# Antibody Fv variants against a DUF1840 protein

Target, a DUF1840 domain-containing protein from Vibrionaceae: MLITFHSKGSNDITMFGDIAQQLIHMMGFCETVPGAIREEDIAQALKNLKDDINKAKQENKQSGITADSTIEPNPLDADLDDDEFEPEISLSVRAMPLITLLESAVNEKSYVMWE

Starting Fv: VH: EVQLVESGGGLVQPGGSLRLSCAASGFTFSDNAMNWVRQAPGKGLEWVGEIQSKFNSYTTHYAESVKGRFTISRDDSKNSLYLQMNSLKTEDTAVYYCAREFTVLVSPYVDTAYLDPWGQGTTVTVSS VL: DIVMTQTPLSLSVTPGQPASISCKSSQSLVFKQGLTLLNWVLQKPGQSPQRLIYEGSKRFSGVPDRFSGSGSGTDFTLKISRVEAEDVGVYYCMQILETYTFGQGTKLEIK

Modelled complex:
Amino acid sequence: MLITFHSKGSNDITMFGDIAQQLIHMMGFCETVPGAIREEDIAQALKNLKDDINKAKQENKQSGITADSTIEPNPLDADLDDDEFEPEISLSVRAMPLITLLESAVNEKSYVMWE
Amino acid sequence: EVQLVESGGGLVQPGGSLRLSCAASGFTFSDNAMNWVRQAPGKGLEWVGEIQSKFNSYTTHYAESVKGRFTISRDDSKNSLYLQMNSLKTEDTAVYYCAREFTVLVSPYVDTAYLDPWGQGTTVTVSS
Amino acid sequence: DIVMTQTPLSLSVTPGQPASISCKSSQSLVFKQGLTLLNWVLQKPGQSPQRLIYEGSKRFSGVPDRFSGSGSGTDFTLKISRVEAEDVGVYYCMQILETYTFGQGTKLEIK
Repeated sequence: MLITFHSKGSNDITMFGDIAQQLIHMMGFCETVPGAIREEDIAQALKNLKDDINKAKQENKQSGITADSTIEPNPLDADLDDDEFEPEISLSVRAMPLITLLESAVNEKSYVMWE
Repeated sequence: EVQLVESGGGLVQPGGSLRLSCAASGFTFSDNAMNWVRQAPGKGLEWVGEIQSKFNSYTTHYAESVKGRFTISRDDSKNSLYLQMNSLKTEDTAVYYCAREFTVLVSPYVDTAYLDPWGQGTTVTVSS
Repeated sequence: DIVMTQTPLSLSVTPGQPASISCKSSQSLVFKQGLTLLNWVLQKPGQSPQRLIYEGSKRFSGVPDRFSGSGSGTDFTLKISRVEAEDVGVYYCMQILETYTFGQGTKLEIK
């Protein structure tokens, strides 16, 4: 299922629902679709998302679970996976557009919504 | 390595029931939507249904041809996907594949999905 | 329900010659921000399906550059510039806008 994030003054972000819902969950506020986060809660949602992404990176480093399905792509090597099927993209890379949208929303004192 | 292995296929009479399993390894199973796709002998691929991850409350969707007769479930603690098939008909005879929904970026703001990997399939024969 | 229609259903090609497969959808597969929700899948004889093209035109890693996808809206085309023996199989288009629907498949054979 496709989910699109909106905030005034930012480009829309479209993701498939499973990854988008994971990121919405990490923000720690409204988890319904459609949903929204009020202006006054955006800074905390941004912090929550960044903290959870960093925690997931640390756990993958320590865990024996292979990272092939959600492996962080190396941004410097994104165009060098010549023998791989597809570049594997980490949750942190997938989150960067949403993080940027949230940062803009804090600066512009705007809400964020998704559908 | 990322792998999906189906099992539980066999011969069953019309009106019968069968439960298929798909064992996943090499990735974080609980983060991914999973799908069943079938292929009748000499025919094309037909999507059967999906089950979404815990982040979408394990929501299921089914093709109209199986709705009400088939139930998809998963057990994230066992990295396993299931297909319960009830009220089987001869037209349900097929090879059944499980497949993972995998997502990729196509731009900084947009992703897409595709089915990868696919299992090797398990054969269900519904015959009197 | 989105209907996917492929033509031709069967295609015999002399090695080294081009091949072209058409896929038409009953509604537009272009979503917000220009996202094209069409994939191509190949099933070689005796094998499970495998990924080939995503977003209408983008090749997966390891797919030879003789494969190209094009089209927009409701009309899509897969082309093979020079068919090789290893290209034998059944090619499916697949919409991902509303769950999944496959075309009927196009069987490619060598003359």

The target site includes strand residues L2, T4 and I13 to F16, loop residues N11 and D18, and helical residues Q21, Q22, H25, E88, R94 and P97. Binder residues are marked VH or VL, and numbering is sequential along each chain. All structures and binding effects here are computed, not measured in a laboratory.

## 1. VH D111→Y

Predicted affinity decreases when VH D111→Y puts an aromatic ring in place of a CDR-H3 acid. Neither this candidate nor the starting Fv docks reliably, so contacts cannot explain the difference. The starting Fv remains the baseline.

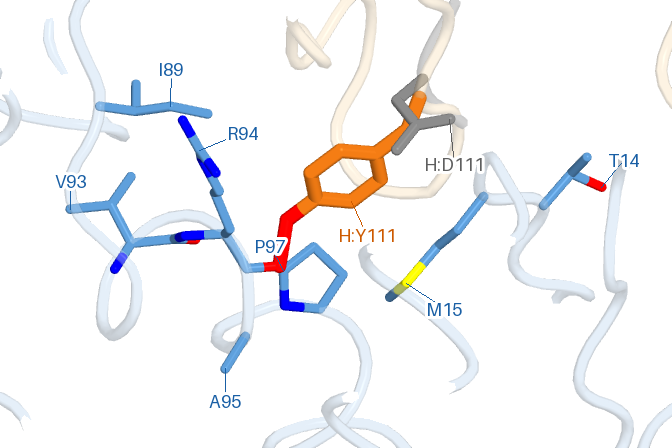
VH D111→Y, with the old side chain gray, the new one orange, and target residues including T14, M15 and R94 blue. These views use one predicted model apiece and draw its polar contacts as dashes; only those that persist from model to model count as bonds in the text.

## 2. VH D111→L

VH D111→L, an aliphatic substitution at the same position, gives a poorer predicted binder than the baseline. Its placement is also uncertain, and aspartate stays.

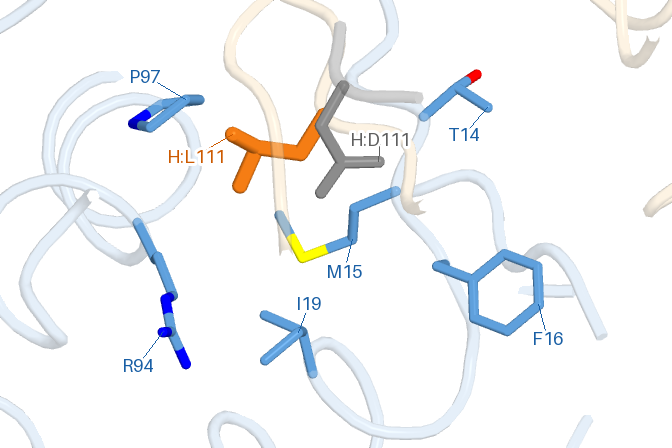
VH D111→L with target T14, M15, F16 and R94.

## 3. VH F55→W

In CDR-H2, VH F55→W is predicted to boost binding greatly. The complex now has a well-defined arrangement, with tryptophan resting against target Q22 and hydrogen bonding to it. Indole offers a broader face than phenylalanine and adds an NH donor, which plausibly suits this polar helix surface. This candidate becomes the baseline.

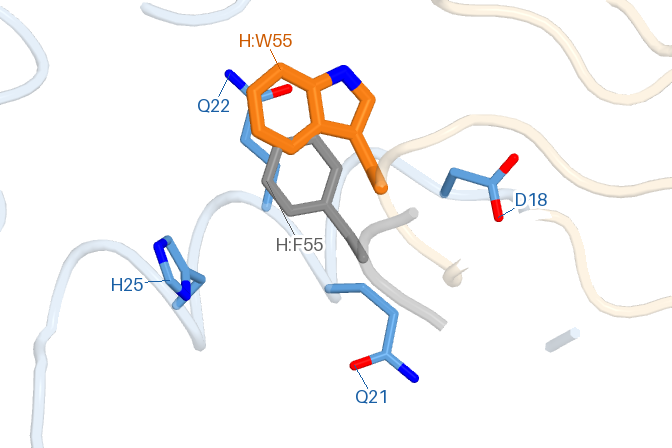
VH F55→W with target D18, Q21, Q22 and H25.

## 4. VH W55→Q

With VH W55→Q, predicted affinity decreases sharply. The ring that lies against target Q22 is gone, and the Fv can no longer be placed reliably. Glutamine can also donate hydrogen bonds, so that ability alone appears insufficient. Tryptophan stays.

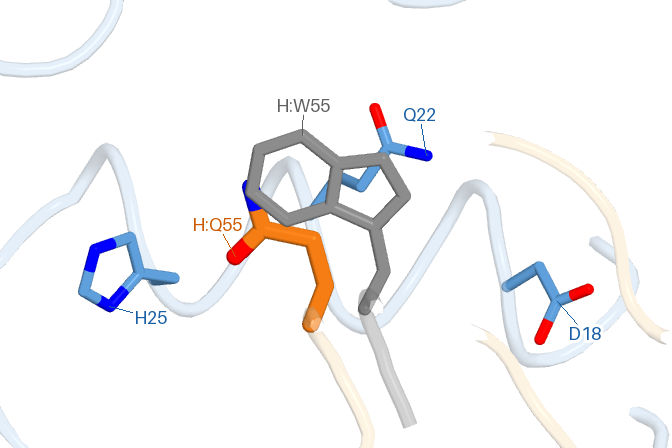
VH W55→Q with target D18, Q22 and H25.

## 5. VH S53→Y and VH Y109→W

Together, VH S53→Y in CDR-H2 and VH Y109→W in CDR-H3 are expected to reduce affinity. The serine hydrogen bonds to target D18 through both backbone and hydroxyl; tyrosine still touches D18 but bonds instead to the target backbone at D18 and I19. At VH 109, tryptophan keeps the contact with target N11 and the backbone pairing with T14, and also reaches I13.

Losing the bonds to the D18 carboxylate may be the cost, but the substitutions are not separated. Neither is kept.

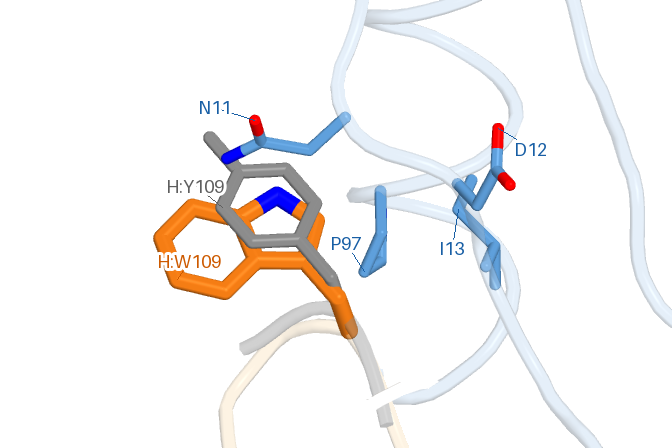
VH Y109→W with target N11, D12, I13 and P97.

## 6. VL F31→Y

Predicted affinity is essentially unchanged by VL F31→Y in CDR-L1. Either ring sits against target L2 and T14. Elsewhere, target E86 gains a salt bridge with VL R51 and a hydrogen bond from the VL S61 backbone, without evident benefit. The baseline keeps phenylalanine.

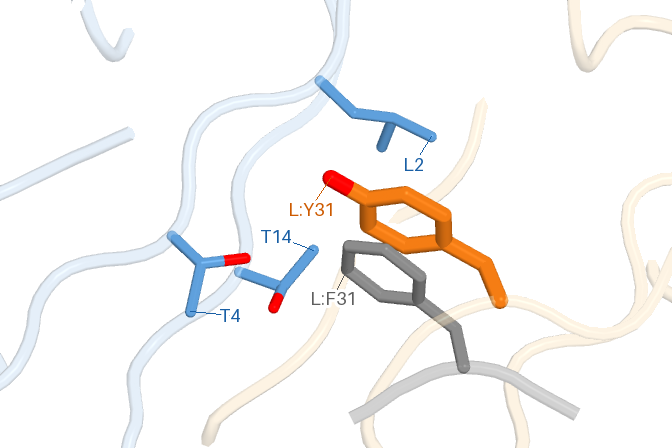
VL F31→Y with target L2, T4 and T14.

## 7. VH L105→E

The candidate carrying VH L105→E in CDR-H3 is predicted to bind far worse. Leucine lies against target I89 and R94, whereas the glutamate variant has no dependable binding geometry. Although an acid could pair with arginine, this spot probably favors nonpolar contact with the isoleucine and the arginine's carbon chain. Leucine stays.

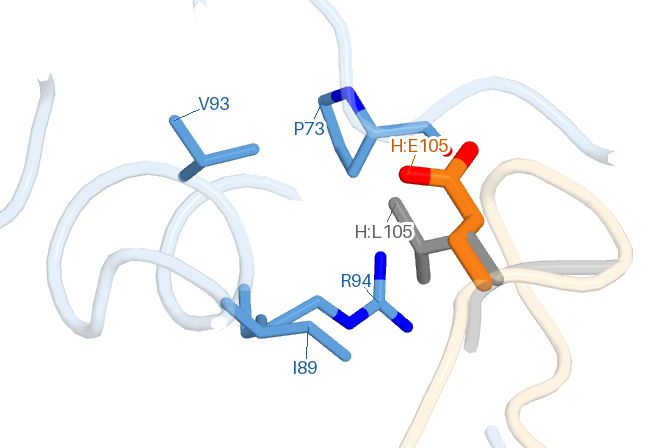
VH L105→E with target P73, I89, V93 and R94.

## 8. VH S53→Y and VH W55→V

Combining VH S53→Y with VH W55→V is predicted to diminish binding severely. The pair replaces CDR-H2 side chains that hydrogen bond to target D18 and Q22, and docking becomes uncertain. Valine lacks the reach and donor of indole, but the tyrosine may also contribute to the loss. Both are set aside.

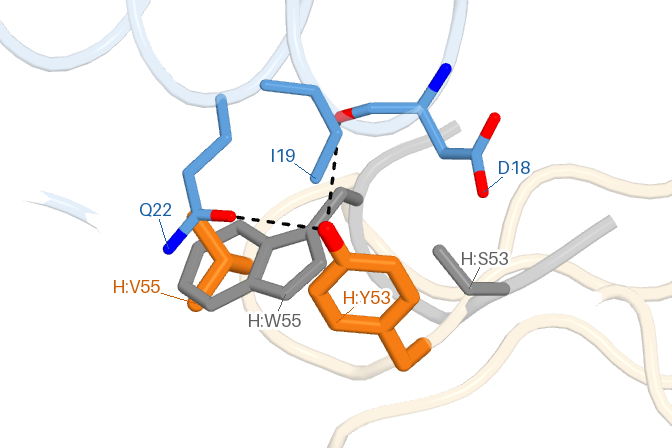
VH W55→V and VH S53→Y with target D18, I19 and Q22.

## 9. VL L37→V

VL L37→V in CDR-L1 yields a much poorer predicted binder. Leucine touches both L2 and F16 of the target; with valine, the complex is too uncertain to interpret. Valine is still hydrophobic but is shorter and branches nearer the backbone, suggesting that reach and shape matter on this patch. Leucine is retained.

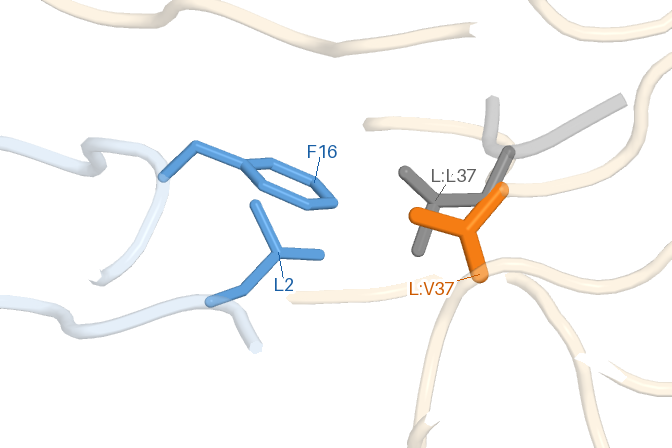
VL L37→V with target L2 and F16.

## 10. VH D111→S

VH D111→S is expected to reduce affinity. In the baseline, aspartate pairs backbone to backbone with target T14, rests on M15, hydrogen bonds to the F16 backbone and forms a salt bridge with R94. Serine preserves the T14 and F16 bonds but loses the M15 contact and the salt bridge, and the Fv shifts. A small hydroxyl seems to cover only part of the carboxylate's role, and the baseline stands.

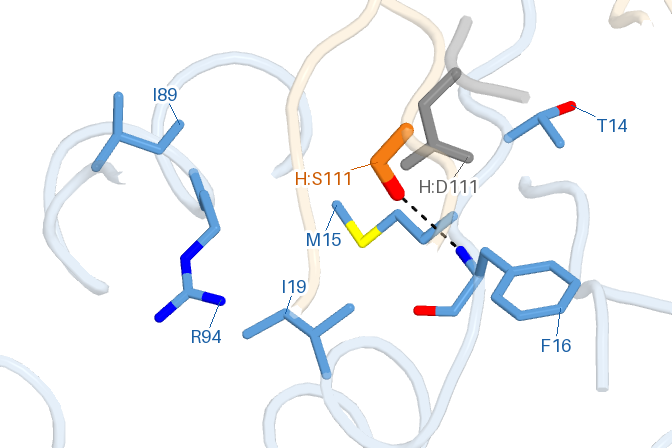
VH D111→S with target T14, M15, F16 and R94.

## 11. VH D111→L

Predicted affinity decreases steeply when VH D111→L is made in the baseline containing VH W55. No reliable arrangement emerges. Leucine's side chain can neither pair with target R94 nor hydrogen bond to the F16 backbone, which may explain why it costs more than serine. Aspartate remains.

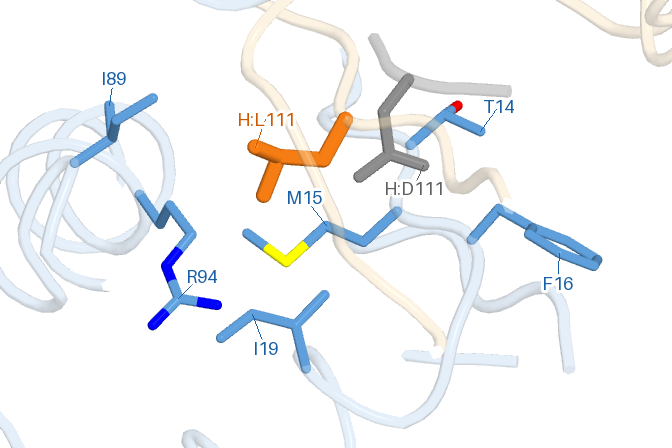
VH D111→L with target M15, F16, I19 and R94.

## 12. VH F102→R

VH F102→R in CDR-H3 makes a far better predicted binder. Both side chains lie against target E88, and elsewhere VL S61 gains a hydrogen bond to the backbone of target E84. A positive charge plausibly complements this acidic stretch, but the arginine forms no modelled salt bridge, and the contacts do not explain the size of the gain. Arginine joins the baseline.

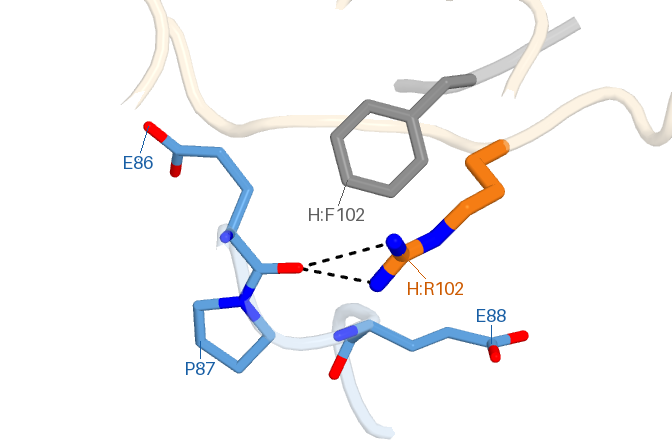
VH F102→R with target E86, P87 and E88.

## 13. VH N32→Y and VH D111→L

With VH N32→Y in CDR-H1 and VH D111→L, the Fv is predicted to bind much worse. The asparagine only grazes target D18, while the aspartate engages T14, M15, F16 and R94. The new variant cannot be placed with confidence. Given candidate 11, leucine could account for the loss, leaving tyrosine's effect unknown. Neither carries forward.

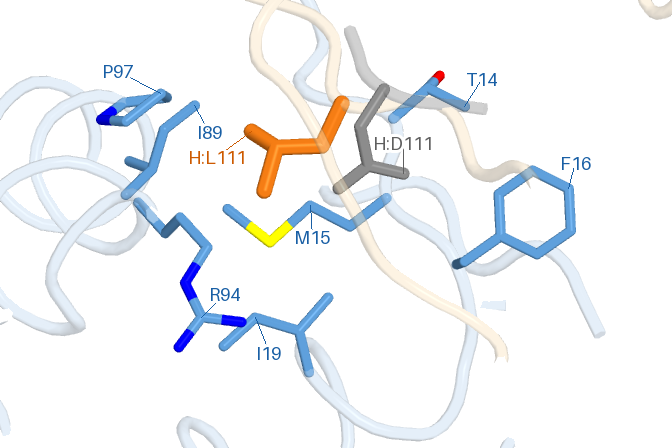
VH D111→L with target T14, M15, F16, R94 and P97.

## 14. VL F31→I

VL F31→I is expected to reduce affinity substantially. It removes the ring covering target L2 and T14, leaving the binding geometry unresolved. Since tyrosine is tolerated, this strand surface appears to prefer a flat aromatic face to a branched aliphatic group. Phenylalanine stays.

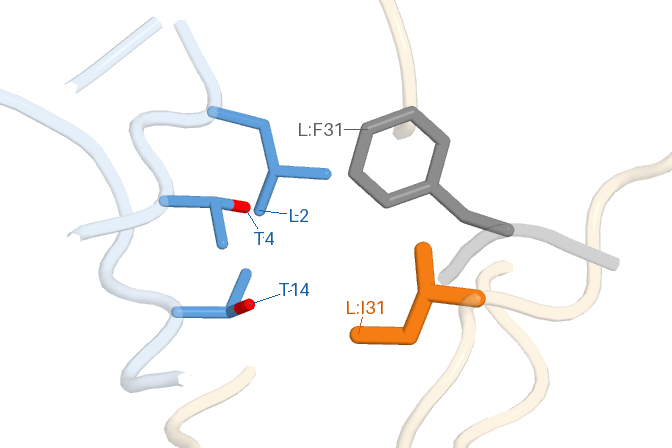
VL F31→I with target L2, T4 and T14.

## 15. VH W55→R

A large decrease in predicted affinity follows VH W55→R. In the current baseline, tryptophan spans target D18, Q21, Q22 and H25; arginine keeps only the contact and hydrogen bond with Q22. The Fv shifts, and target D18 loses its contact with VH S53 and its bond to the VH A33 backbone, while meeting VH N56 and separating from the like-charged VH E101. Indole's broad coverage therefore seems important, and it is retained.

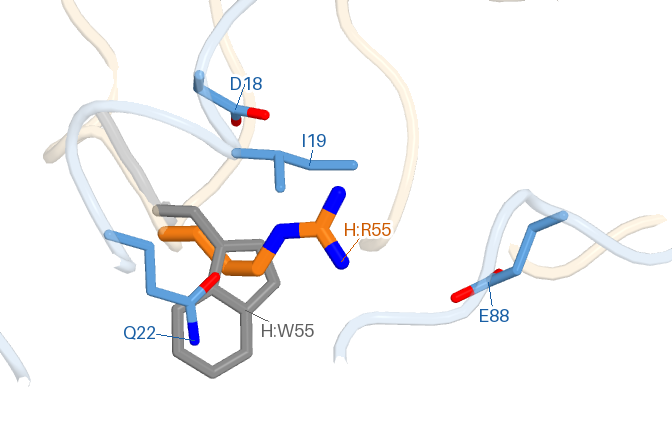
VH W55→R, with the old binder overlaid on the new pose, beside target D18, I19, Q22 and E88.

## 16. VH S53→T and VH N56→S

The CDR-H2 pair VH S53→T and VH N56→S is expected to enhance affinity. Threonine preserves the backbone and side-chain hydrogen bonds to target D18. At VH 56, asparagine bonds to D18 and touches target Q21; serine gives up Q21, settles against D18 and bonds to it through backbone as well as side chain.

Elsewhere, VL L37 picks up contact with target F16, while D18 loses its bond to the VH A33 backbone and its proximity to VH E101. A closer fit around the carboxylate, with less repulsion, may explain the gain, though neither substitution can be credited alone. Both enter the baseline.

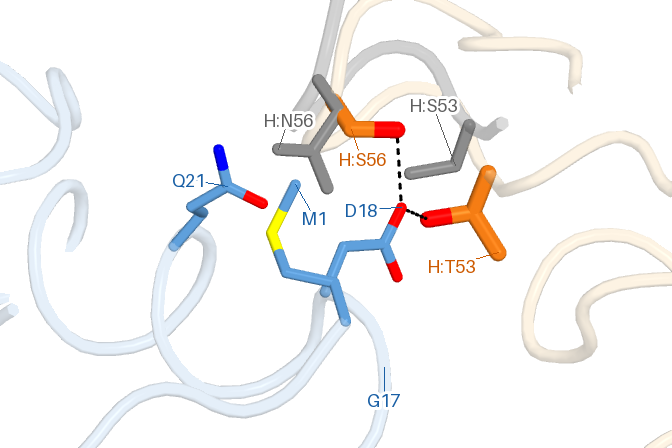
VH N56→S and VH S53→T with target M1, G17, D18 and Q21.

## 17. VL I96→L

VL I96→L in CDR-L3 leaves predicted binding about the same. Both isomers contact target F16, suggesting some tolerance in shape. VH W55 loses contact with target D18 at no apparent cost. Isoleucine stays.

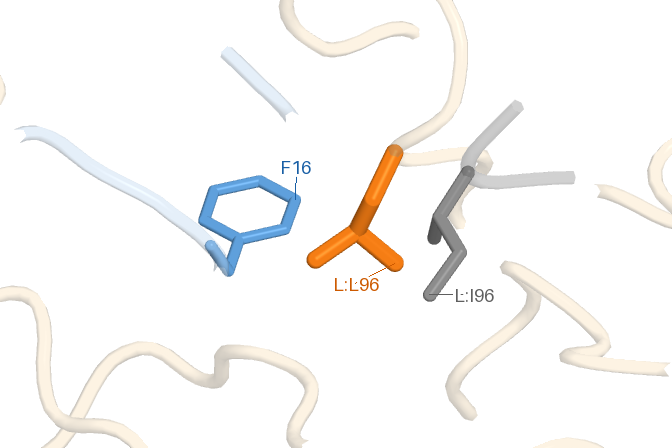
VL I96→L with target F16.

## Final design and target preferences

Candidate 16 is the best overall and is predicted to bind far better than the starting Fv. It carries VH S53→T, F55→W, N56→S and F102→R, with VL unchanged.

Final Fv: VH: EVQLVESGGGLVQPGGSLRLSCAASGFTFSDNAMNWVRQAPGKGLEWVGEIQTKWSSYTTHYAESVKGRFTISRDDSKNSLYLQMNSLKTEDTAVYYCARERTVLVSPYVDTAYLDPWGQGTTVTVSS VL: DIVMTQTPLSLSVTPGQPASISCKSSQSLVFKQGLTLLNWVLQKPGQSPQRLIYEGSKRFSGVPDRFSGSGSGTDFTLKISRVEAEDVGVYYCMQILETYTFGQGTKLEIK

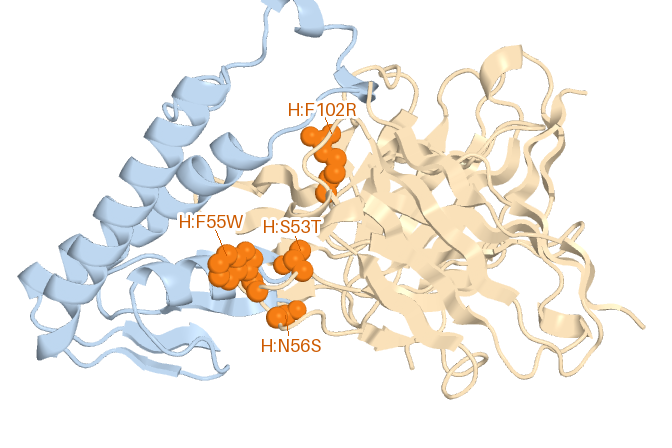
The whole final complex, with the target pale blue, the binder pale orange and side chains that differ from the start as orange spheres.

In CDR-H2, the predictions favor tryptophan at VH 55 against target Q22 and H25, flanked by small hydroxyl residues at VH 53 and 56 that hydrogen bond to D18. In CDR-H3, VH Y109 and D111 pair with the backbone of target T14, and the aspartate also bridges to R94. Arginine is favored over phenylalanine at VH 102, near the target's acidic stretch, and leucine over glutamate at VH 105. The patch formed by target L2, T14 and F16 is best matched by an aromatic ring at VL 31, leucine at VL 37, and isoleucine or leucine at VL 96.

The predictions argue against smaller or flexible replacements for VH W55, removing the acid at VH 111, shortening VL L37 and losing the ring at VL 31. Tyrosine at VH 53 is also suspect, although it appears only in paired substitutions.